Mutations in a minibinder against a Pseudoflavonifractor protein

The target is the DNA primase/nucleoside triphosphatase C-terminal domain-containing protein from Pseudoflavonifractor.

Target sequence, possibly a single domain: MERGLEEPEAVRTAVDEYQRSSDRIAEFVGEVLEQDTAGEERLMYFYGLYKDWGLENGQKPYGSRAFAQGLERLGIHSVRGRPRNGGSPTTLVRGYRATWAG

Starting binder sequence: QRFRPRFSKEFSFAFDDFSEELKDYFKKEGADSKQLKALEDALEKAFDNRAHMAVFLSEMADFIKKAAGKDKRLVKAYNKAVSVFERESQ

Predicted complex (target, then binder):
Amino acid sequence: MERGLEEPEAVRTAVDEYQRSSDRIAEFVGEVLEQDTAGEERLMYFYGLYKDWGLENGQKPYGSRAFAQGLERLGIHSVRGRPRNGGSPTTLVRGYRATWAG
Amino acid sequence: QRFRPRFSKEFSFAFDDFSEELKDYFKKEGADSKQLKALEDALEKAFDNRAHMAVFLSEMADFIKKAAGKDKRLVKAYNKAVSVFERESQ
């Protein structure tokens, strides 16, 4: 089918906002996290850092579910499991670590 | 420093443990999907800032006392989260 017409403005605006949200979560990952084949971290900890980072950069952070979905869209998957250093079963992200040591 | 965390790593871990034990307790007590969603929303709001967290932990105290005979892990996780929070509020 040929593209002879532009998408409706409301649809284009929604697509642009979706792409910006994905770009912002990707920016967080690039600035605060780094790949680590042996890495494992609580999703809630990464989310806390995301909120802190967003506040420092004058951004309104997404909720935890949207954040997790954003990570999934980037190929950063979470699994249910017990943290290696102890604690209750929780949502874990593997393959990354935080560069901020706090 | 690049940015100042609202919560320490130690507290974030303790609160995550408490949050998971609390959700498990609700499920074991028969909470439906609306009740679990409401709990998750309350936990999210508590994690917004230290003032919200203080109110949330204070409001949970009576509930946790009532749960003490049923779920030792929940009570322990709550006490740990409160202990860390109070120590770091000084």

Every structure and every change in binding described here is computed, not measured.

The D16E, E20G variant looks, in prediction, like a far worse binder than the starting sequence. In the binder's first helix, Asp16 forms a salt bridge with target Arg42, rests against Met44 and hydrogen bonds to Thr90, while binder Glu20 pairs with target Arg80. The variant cannot be placed reliably on the target, so its contacts are unknown. Either the longer acid or the glycine, which lacks a side chain and tends to destabilize helices, could be responsible. The start remains the parent sequence.

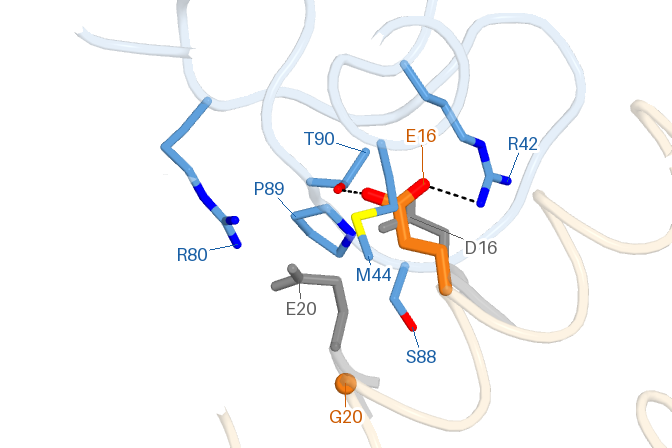
D16E and E20G near target Arg42, Met44, Arg80 and Thr90, with old side chains gray, new ones orange and target residues blue. These views use one predicted model apiece and draw its polar contacts as dashes; the description keeps to bonds found in a majority of the models.

E21S in the binder: predicted to bind more poorly than the parent sequence. Glu21, in the first helix, lies against target Ser88 and hydrogen bonds to it, whereas serine hardly reaches it. Length probably matters here, although binder Arg6 also loses contact with target Gly48 and Lys51. Glu21 stays.

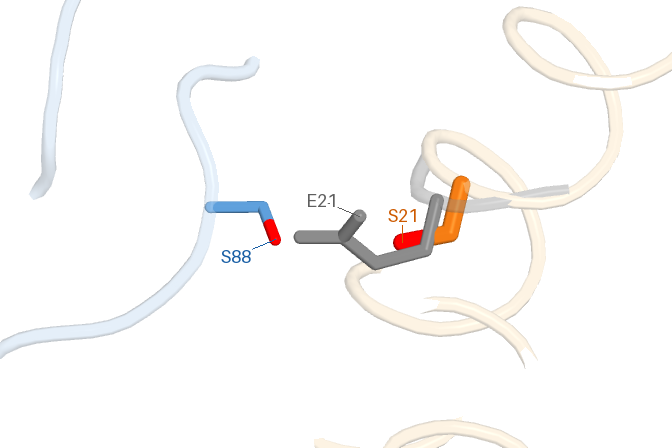
E21S beside target Ser88.

R6Y with F47R leaves the binder's modelled hold on the target looser. In the binder's N-terminal loop, Tyr6 keeps the backbone hydrogen bond to target Asp52 and touches Leu55, but cannot replace arginine's salt bridge to Asp52. In the second helix, binder Phe47 covers target Met44, Tyr47 and Gly48, while Arg47 meets only Met44. Losing either the charge pair or the aromatic packing could explain the result, and neither mutation is kept.

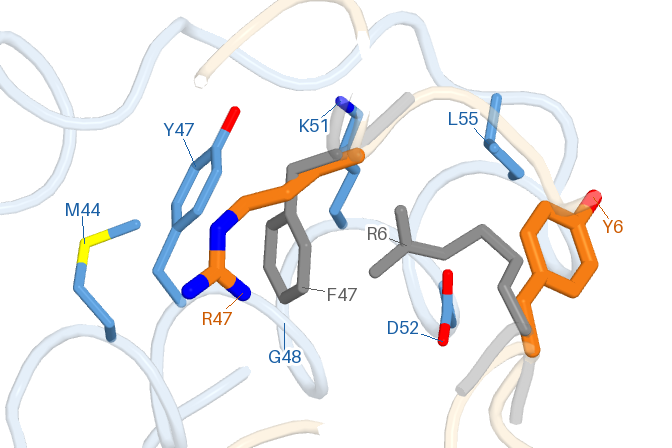
R6Y and F47R with target Met44, Tyr47, Gly48, Lys51, Asp52 and Leu55.

If S12T and L43R are applied to the binder, binding is expected to go up. Ser12 of the first helix only grazes target Tyr45, while threonine, with its extra methyl group, sits against both Met44 and Tyr45. In the second helix, binder Leu43 has no lasting contact, but arginine reaches target Met44 and hydrogen bonds to Ser64. Binder Lys9 also gains a salt bridge to target Glu41. Fuller coverage of Met44 is a plausible reason, though the credit cannot be divided. Both mutations enter the parent sequence.

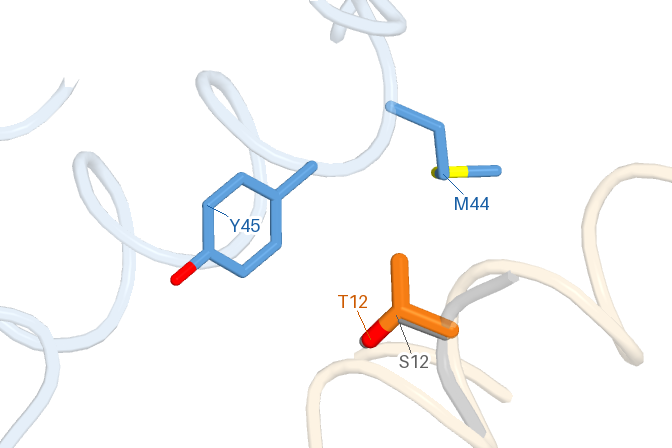
S12T beside target Met44 and Tyr45.

Our model estimates that E20D greatly diminishes binding. The shorter acid still pairs with target Arg80 but no longer rests on Thr90, and binder Phe47 loses its backbone hydrogen bond to target Lys51. Since the charge is unchanged, the position appears to need glutamate's reach. Glu20 stays.

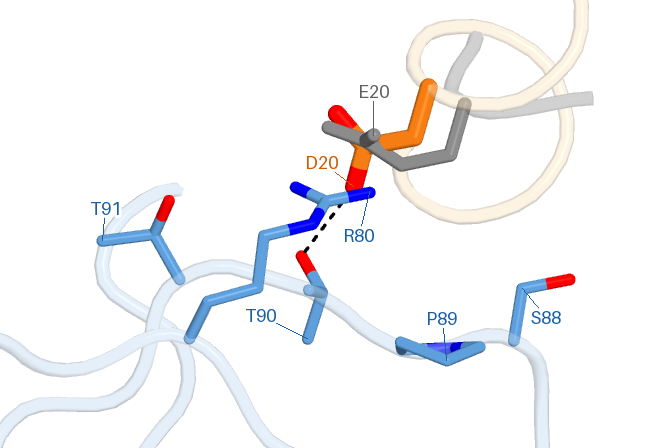
E20D with target Arg80, Ser88, Pro89 and Thr90.

It seems from the prediction that P5Y and K9D, placed in the parent sequence, are strongly unfavorable to binding. Binder Pro5, in the loop, touches target Gly102, and binder Lys9, in the first helix, lies along target Tyr45 while pairing with Glu41. No dependable bound arrangement emerges for the variant. Aspartate might be repelled by Glu41, but its effect cannot be separated from that of losing the proline. Both mutations are dropped.

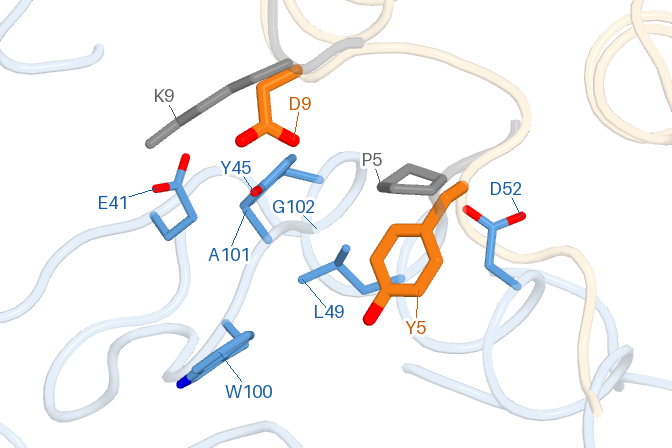
P5Y and K9D laid onto the parent's pose, near target Glu41, Tyr45, Trp100 and Gly102.

The T12A variant looks like a much worse binder in the model. Alanine gives up target Met44 and only brushes Tyr45. Other binder residues slip too: Phe15 leaves target Met44, Arg43 loses its hydrogen bond to target Ser64, and Phe47 leaves target Tyr47. Threonine's bulk may therefore help seat both helices, and it is retained.

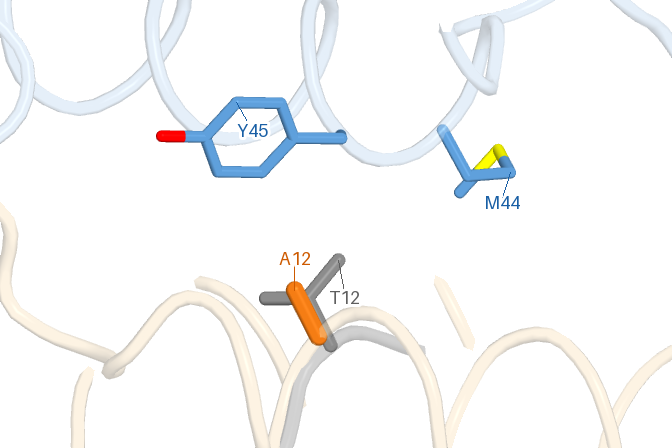
T12A beside target Met44 and Tyr45.

P5E and F13L in the binder: expected to bind far more poorly than the parent sequence. Phe13, in the first helix, spreads its ring over target Glu41, Arg42 and Tyr45, and binder Pro5 meets target Gly102. The variant's position is too uncertain to give contacts. Leucine may cover that surface less well than a flat ring, or glutamate may unsettle the loop. Neither is carried forward.

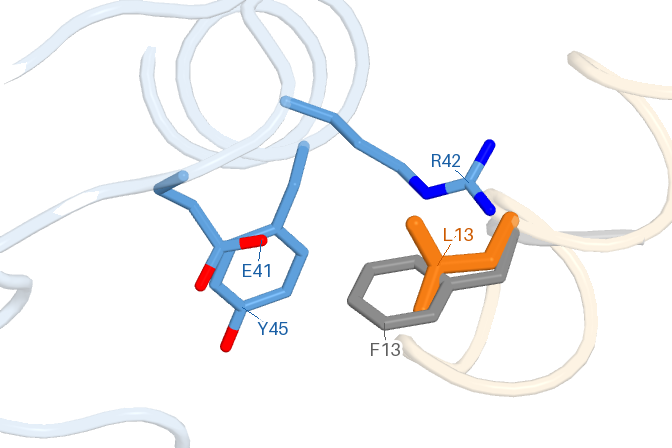
F13L laid onto the parent's pose, with target Glu41, Arg42 and Tyr45.

F3T with R6Y leaves the predicted hold on the target much looser. In the parent sequence, loop residue Phe3 nestles among target Val32, Leu49, Asp52, Trp53 and Glu56, and binder Arg6 pairs with Asp52. The model finds no convincing placement for the variant, perhaps because the loop loses a hydrophobic anchor and a salt bridge together. The parent sequence stands.

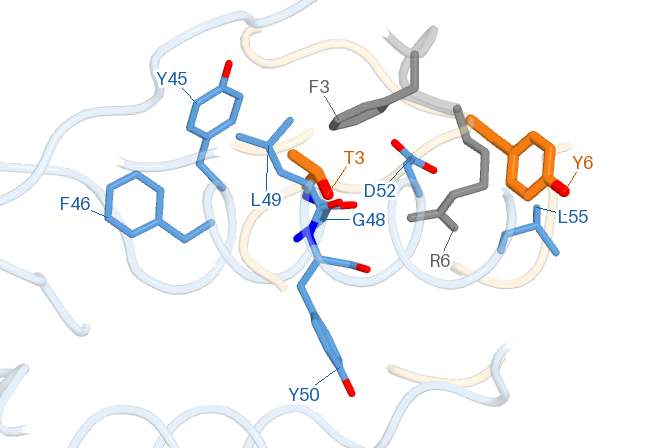
F3T and R6Y laid onto the parent's pose, near target Tyr45, Leu49, Asp52 and Leu55.

If F3V and E20K are applied, computed binding goes down. Binder Val3 touches target Asp52, Trp53 and Trp100 but misses Val32, Leu49 and Glu56. Binder Lys20 forfeits the salt bridge to target Arg80, yet rests on Thr90 and hydrogen bonds to it. The drop is milder than with E20D, which suggests that reaching Thr90 may count for more than charge, although the second mutation clouds the comparison. Neither is kept.

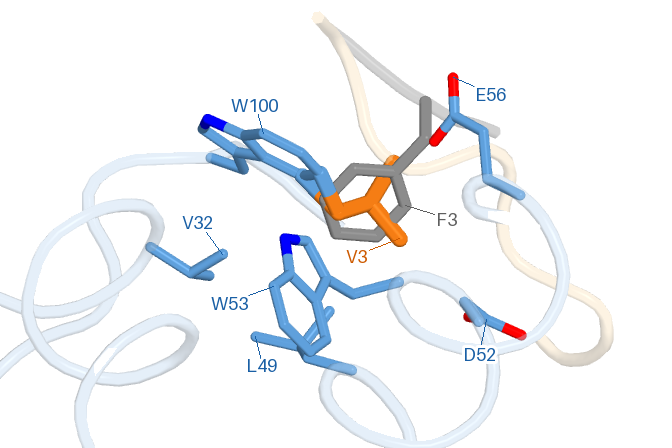
F3V among target Val32, Leu49, Asp52, Trp53, Glu56 and Trp100.

Our model estimates that D16L with E21L sharply reduces binding. Binder Leu16 still lies against target Arg42 and Met44, but a hydrocarbon side chain can make neither the salt bridge to Arg42 nor the hydrogen bond to Thr90. Binder Leu21 scarcely meets target Ser88, and binder Thr12 and Phe15 come away from target Met44. This edge of the target seems to need polar partners, and both acids stay.

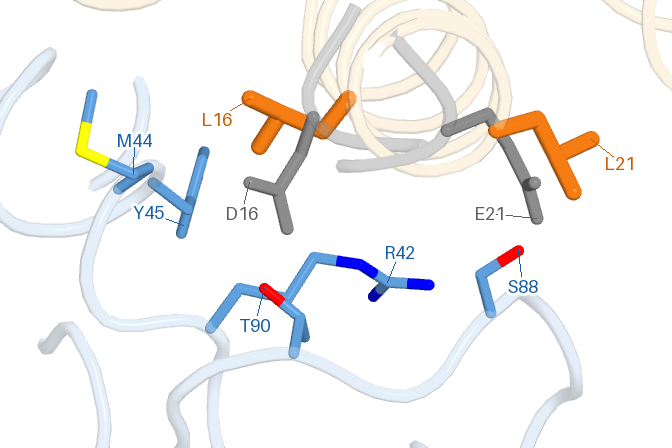
D16L and E21L with target Arg42, Met44, Ser88 and Thr90.

It seems that F3M and R6G together are very unfavorable to predicted binding. With no trustworthy complex for the variant, only the old contacts offer a reason. Flexible methionine may be a poor substitute for the ring beside target Leu49 and Trp53, and glycine removes the charge that pairs with target Asp52 while making the loop more mobile. The variant is set aside.

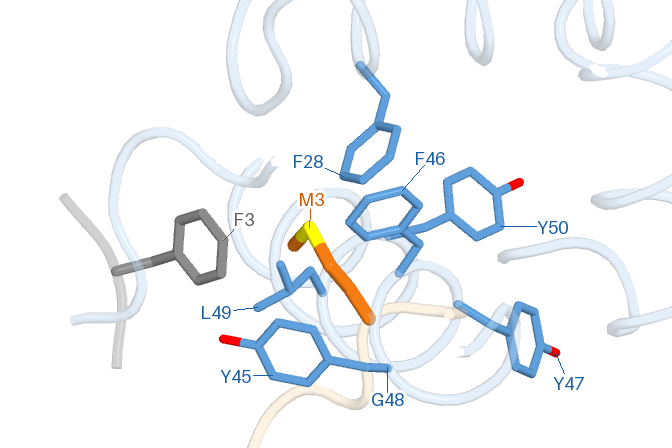
F3M laid onto the parent's pose, near target Phe28, Tyr45, Phe46 and Leu49.

The F13Y variant looks, by computation, like a better binder than the parent sequence. Tyrosine preserves the ring's packing against target Glu41, Arg42 and Tyr45 and adds a hydrogen bond to Glu41, while its backbone now bonds to Arg42. The likely advantage is a hydroxyl that finds a polar partner at no cost in packing. Tyr13 joins Thr12 and Arg43 in the parent sequence.

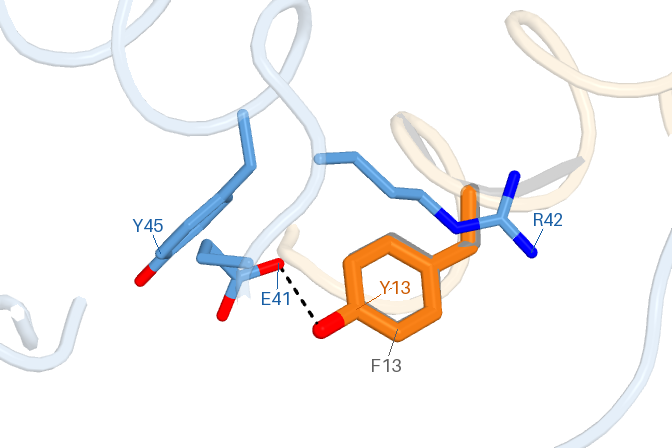
F13Y with target Glu41, Arg42 and Tyr45.

E44D and E86I in the binder: predicted to be about on par with the parent sequence. In the second helix, Asp44 keeps glutamate's hydrogen bonds to target Ser64, loses the one to target Tyr47 and gains a backbone bond to target Lys51. Binder Thr12 loses its packing with target Met44, and binder Phe47 with target Tyr47, so gains and losses may cancel. Position 86, in the binder's fourth helix, has no stable target contact with either side chain. The parent sequence is unchanged.

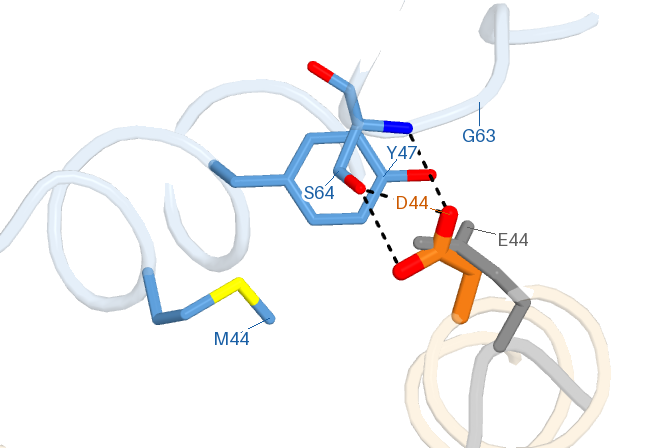
E44D with target Met44, Tyr47, Gly63 and Ser64.

D16S with F47L leaves the modelled grip looser. Binder Ser16 only skims target Arg42, Met44 and Thr90, and the neighboring Asp17 loses its own salt bridge to Arg42. Binder Leu47 retains target Tyr47 but not Met44, Gly48 or the backbone bond to Lys51. Both replacements appear too small for their sites, and serine also lacks the charge. Neither is adopted.

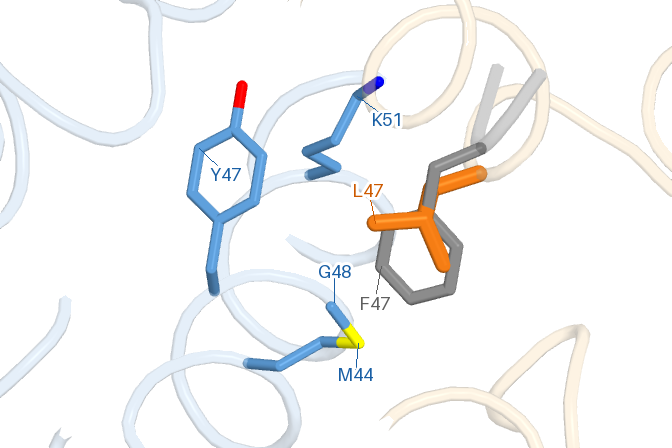
F47L with target Met44, Tyr47, Gly48 and Lys51.

If K37I and E44D are applied, binding is expected to stay roughly flat. Lys37, in the binder's second helix, has no persistent contact, and isoleucine only just meets target Arg65. Binder Asp44 makes the same trade as before, keeping target Ser64 and exchanging the hydrogen bond to Tyr47 for a backbone bond to Lys51. Either acid seems acceptable there. The parent sequence stays as it is.

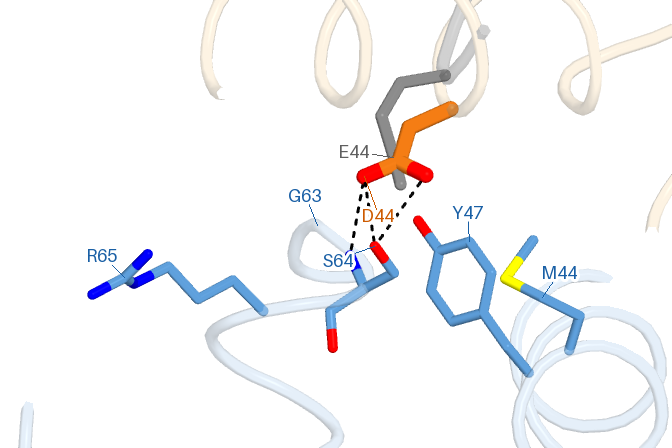
E44D near target Tyr47, Ser64 and Arg65.

Our model estimates that D16E alone greatly weakens binding. Glutamate keeps the salt bridge to target Arg42, the packing with Met44 and the hydrogen bond to Thr90, while binder Asp17 and Glu21 stop resting against target Ser88. The extra length may nudge the helix away from that target loop, but the contacts do not account well for so large a loss. Asp16 stays.

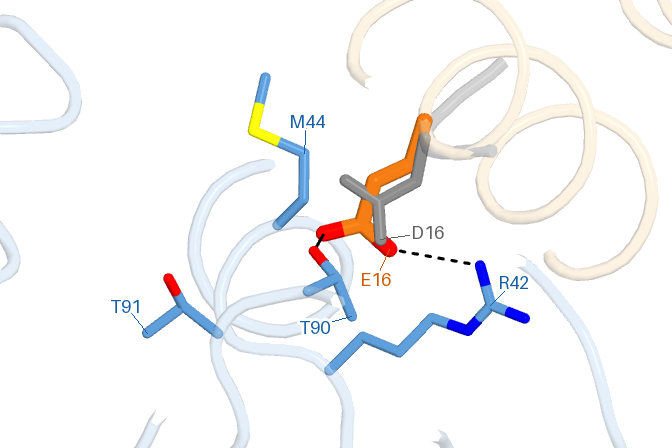
D16E with target Arg42, Met44, Thr90 and Thr91.

It seems that P5Y and Y13D, placed in the parent sequence, are unfavorable to modelled binding. Binder Tyr5 goes beyond proline's contact with target Gly102, touching Leu49 and Ala101 and hydrogen bonding to the backbone of Trp100 and Ala101. Binder Asp13 forms a salt bridge with target Arg42 but abandons Glu41 and Tyr45. The lost ring may outweigh these new contacts, though the pair does not isolate it. Both mutations are discarded.

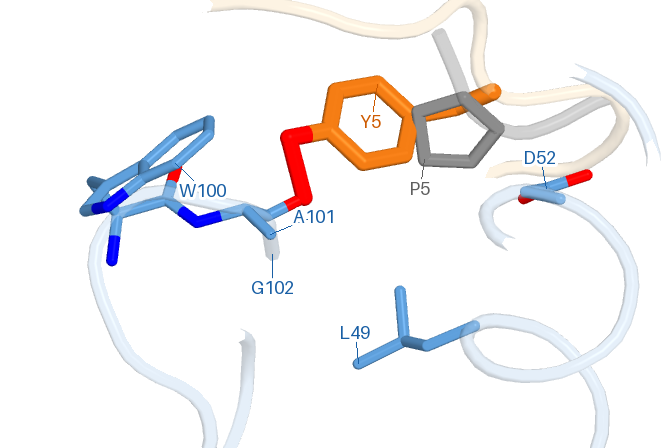
P5Y with target Leu49, Asp52, Trp100, Ala101 and Gly102.

The D17R, F47Y variant looks like a far worse binder in prediction. Binder Asp17, in the first helix, pairs with target Arg42 and hydrogen bonds to the backbone of Ser88, while binder Phe47 fits against target Met44, Tyr47 and Gly48. The variant has no well-defined place on the target. Arginine could be repelled by Arg42, and the added hydroxyl might not fit, but neither idea can be checked against contacts. Neither mutation is kept.

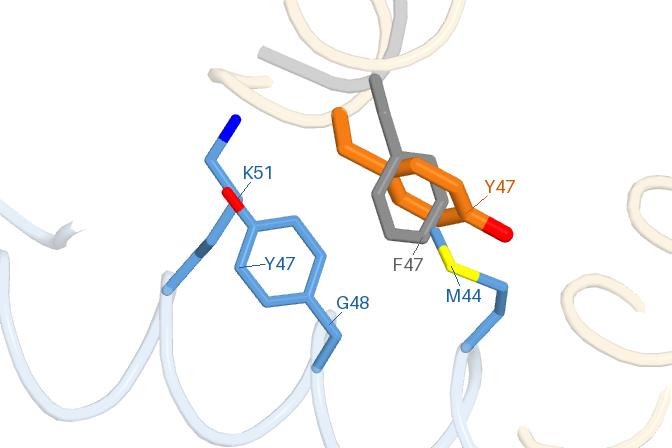
F47Y with target Met44, Tyr47, Gly48 and Lys51.

The best design overall carries S12T, F13Y and L43R. It is predicted to bind far better than the start, and its interface is modelled with confidence.

Final binder sequence: QRFRPRFSKEFTYAFDDFSEELKDYFKKEGADSKQLKALEDAREKAFDNRAHMAVFLSEMADFIKKAAGKDKRLVKAYNKAVSVFERESQ

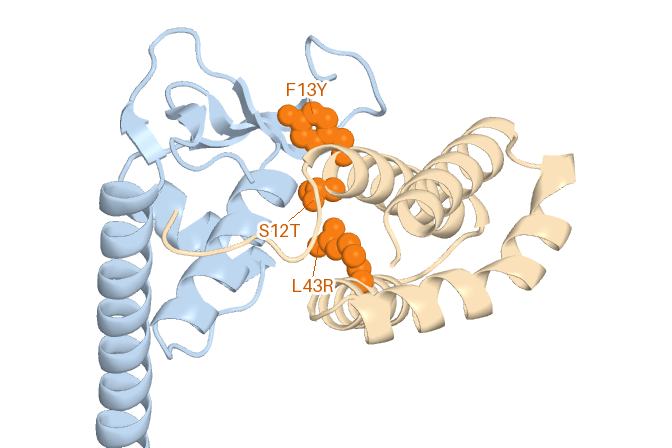
The whole final complex, with the target pale blue, the binder pale orange and the side chains changed by S12T, F13Y and L43R as orange spheres.

The predictions favor a binder that covers target Met44, Tyr45 and Tyr47 closely. That means threonine over alanine at binder position 12, an aromatic ring at 13, preferably tyrosine for its bond to target Glu41, and probably phenylalanine at 47. Binder Arg43 adds to this cover, though its separate contribution is unknown. In the binder's loop, Phe3 against target Leu49 and Trp53 and Arg6 against target Asp52 appear worth keeping, as does Lys9 in the first helix, all on the evidence of paired mutations.

Facing target Arg42, Arg80, Ser88 and Thr90, the predictions favor acids of particular lengths: aspartate at binder position 16, glutamate at 20 and 21, and probably aspartate at 17. Binder position 44, facing target Ser64, seems to accept either acid. They disfavor swapping aspartate and glutamate at 16 or 20, even though the salt bridges survive, and they disfavor the variants that reverse paired charges or replace interface rings with nonaromatic side chains, even when new contacts appear elsewhere.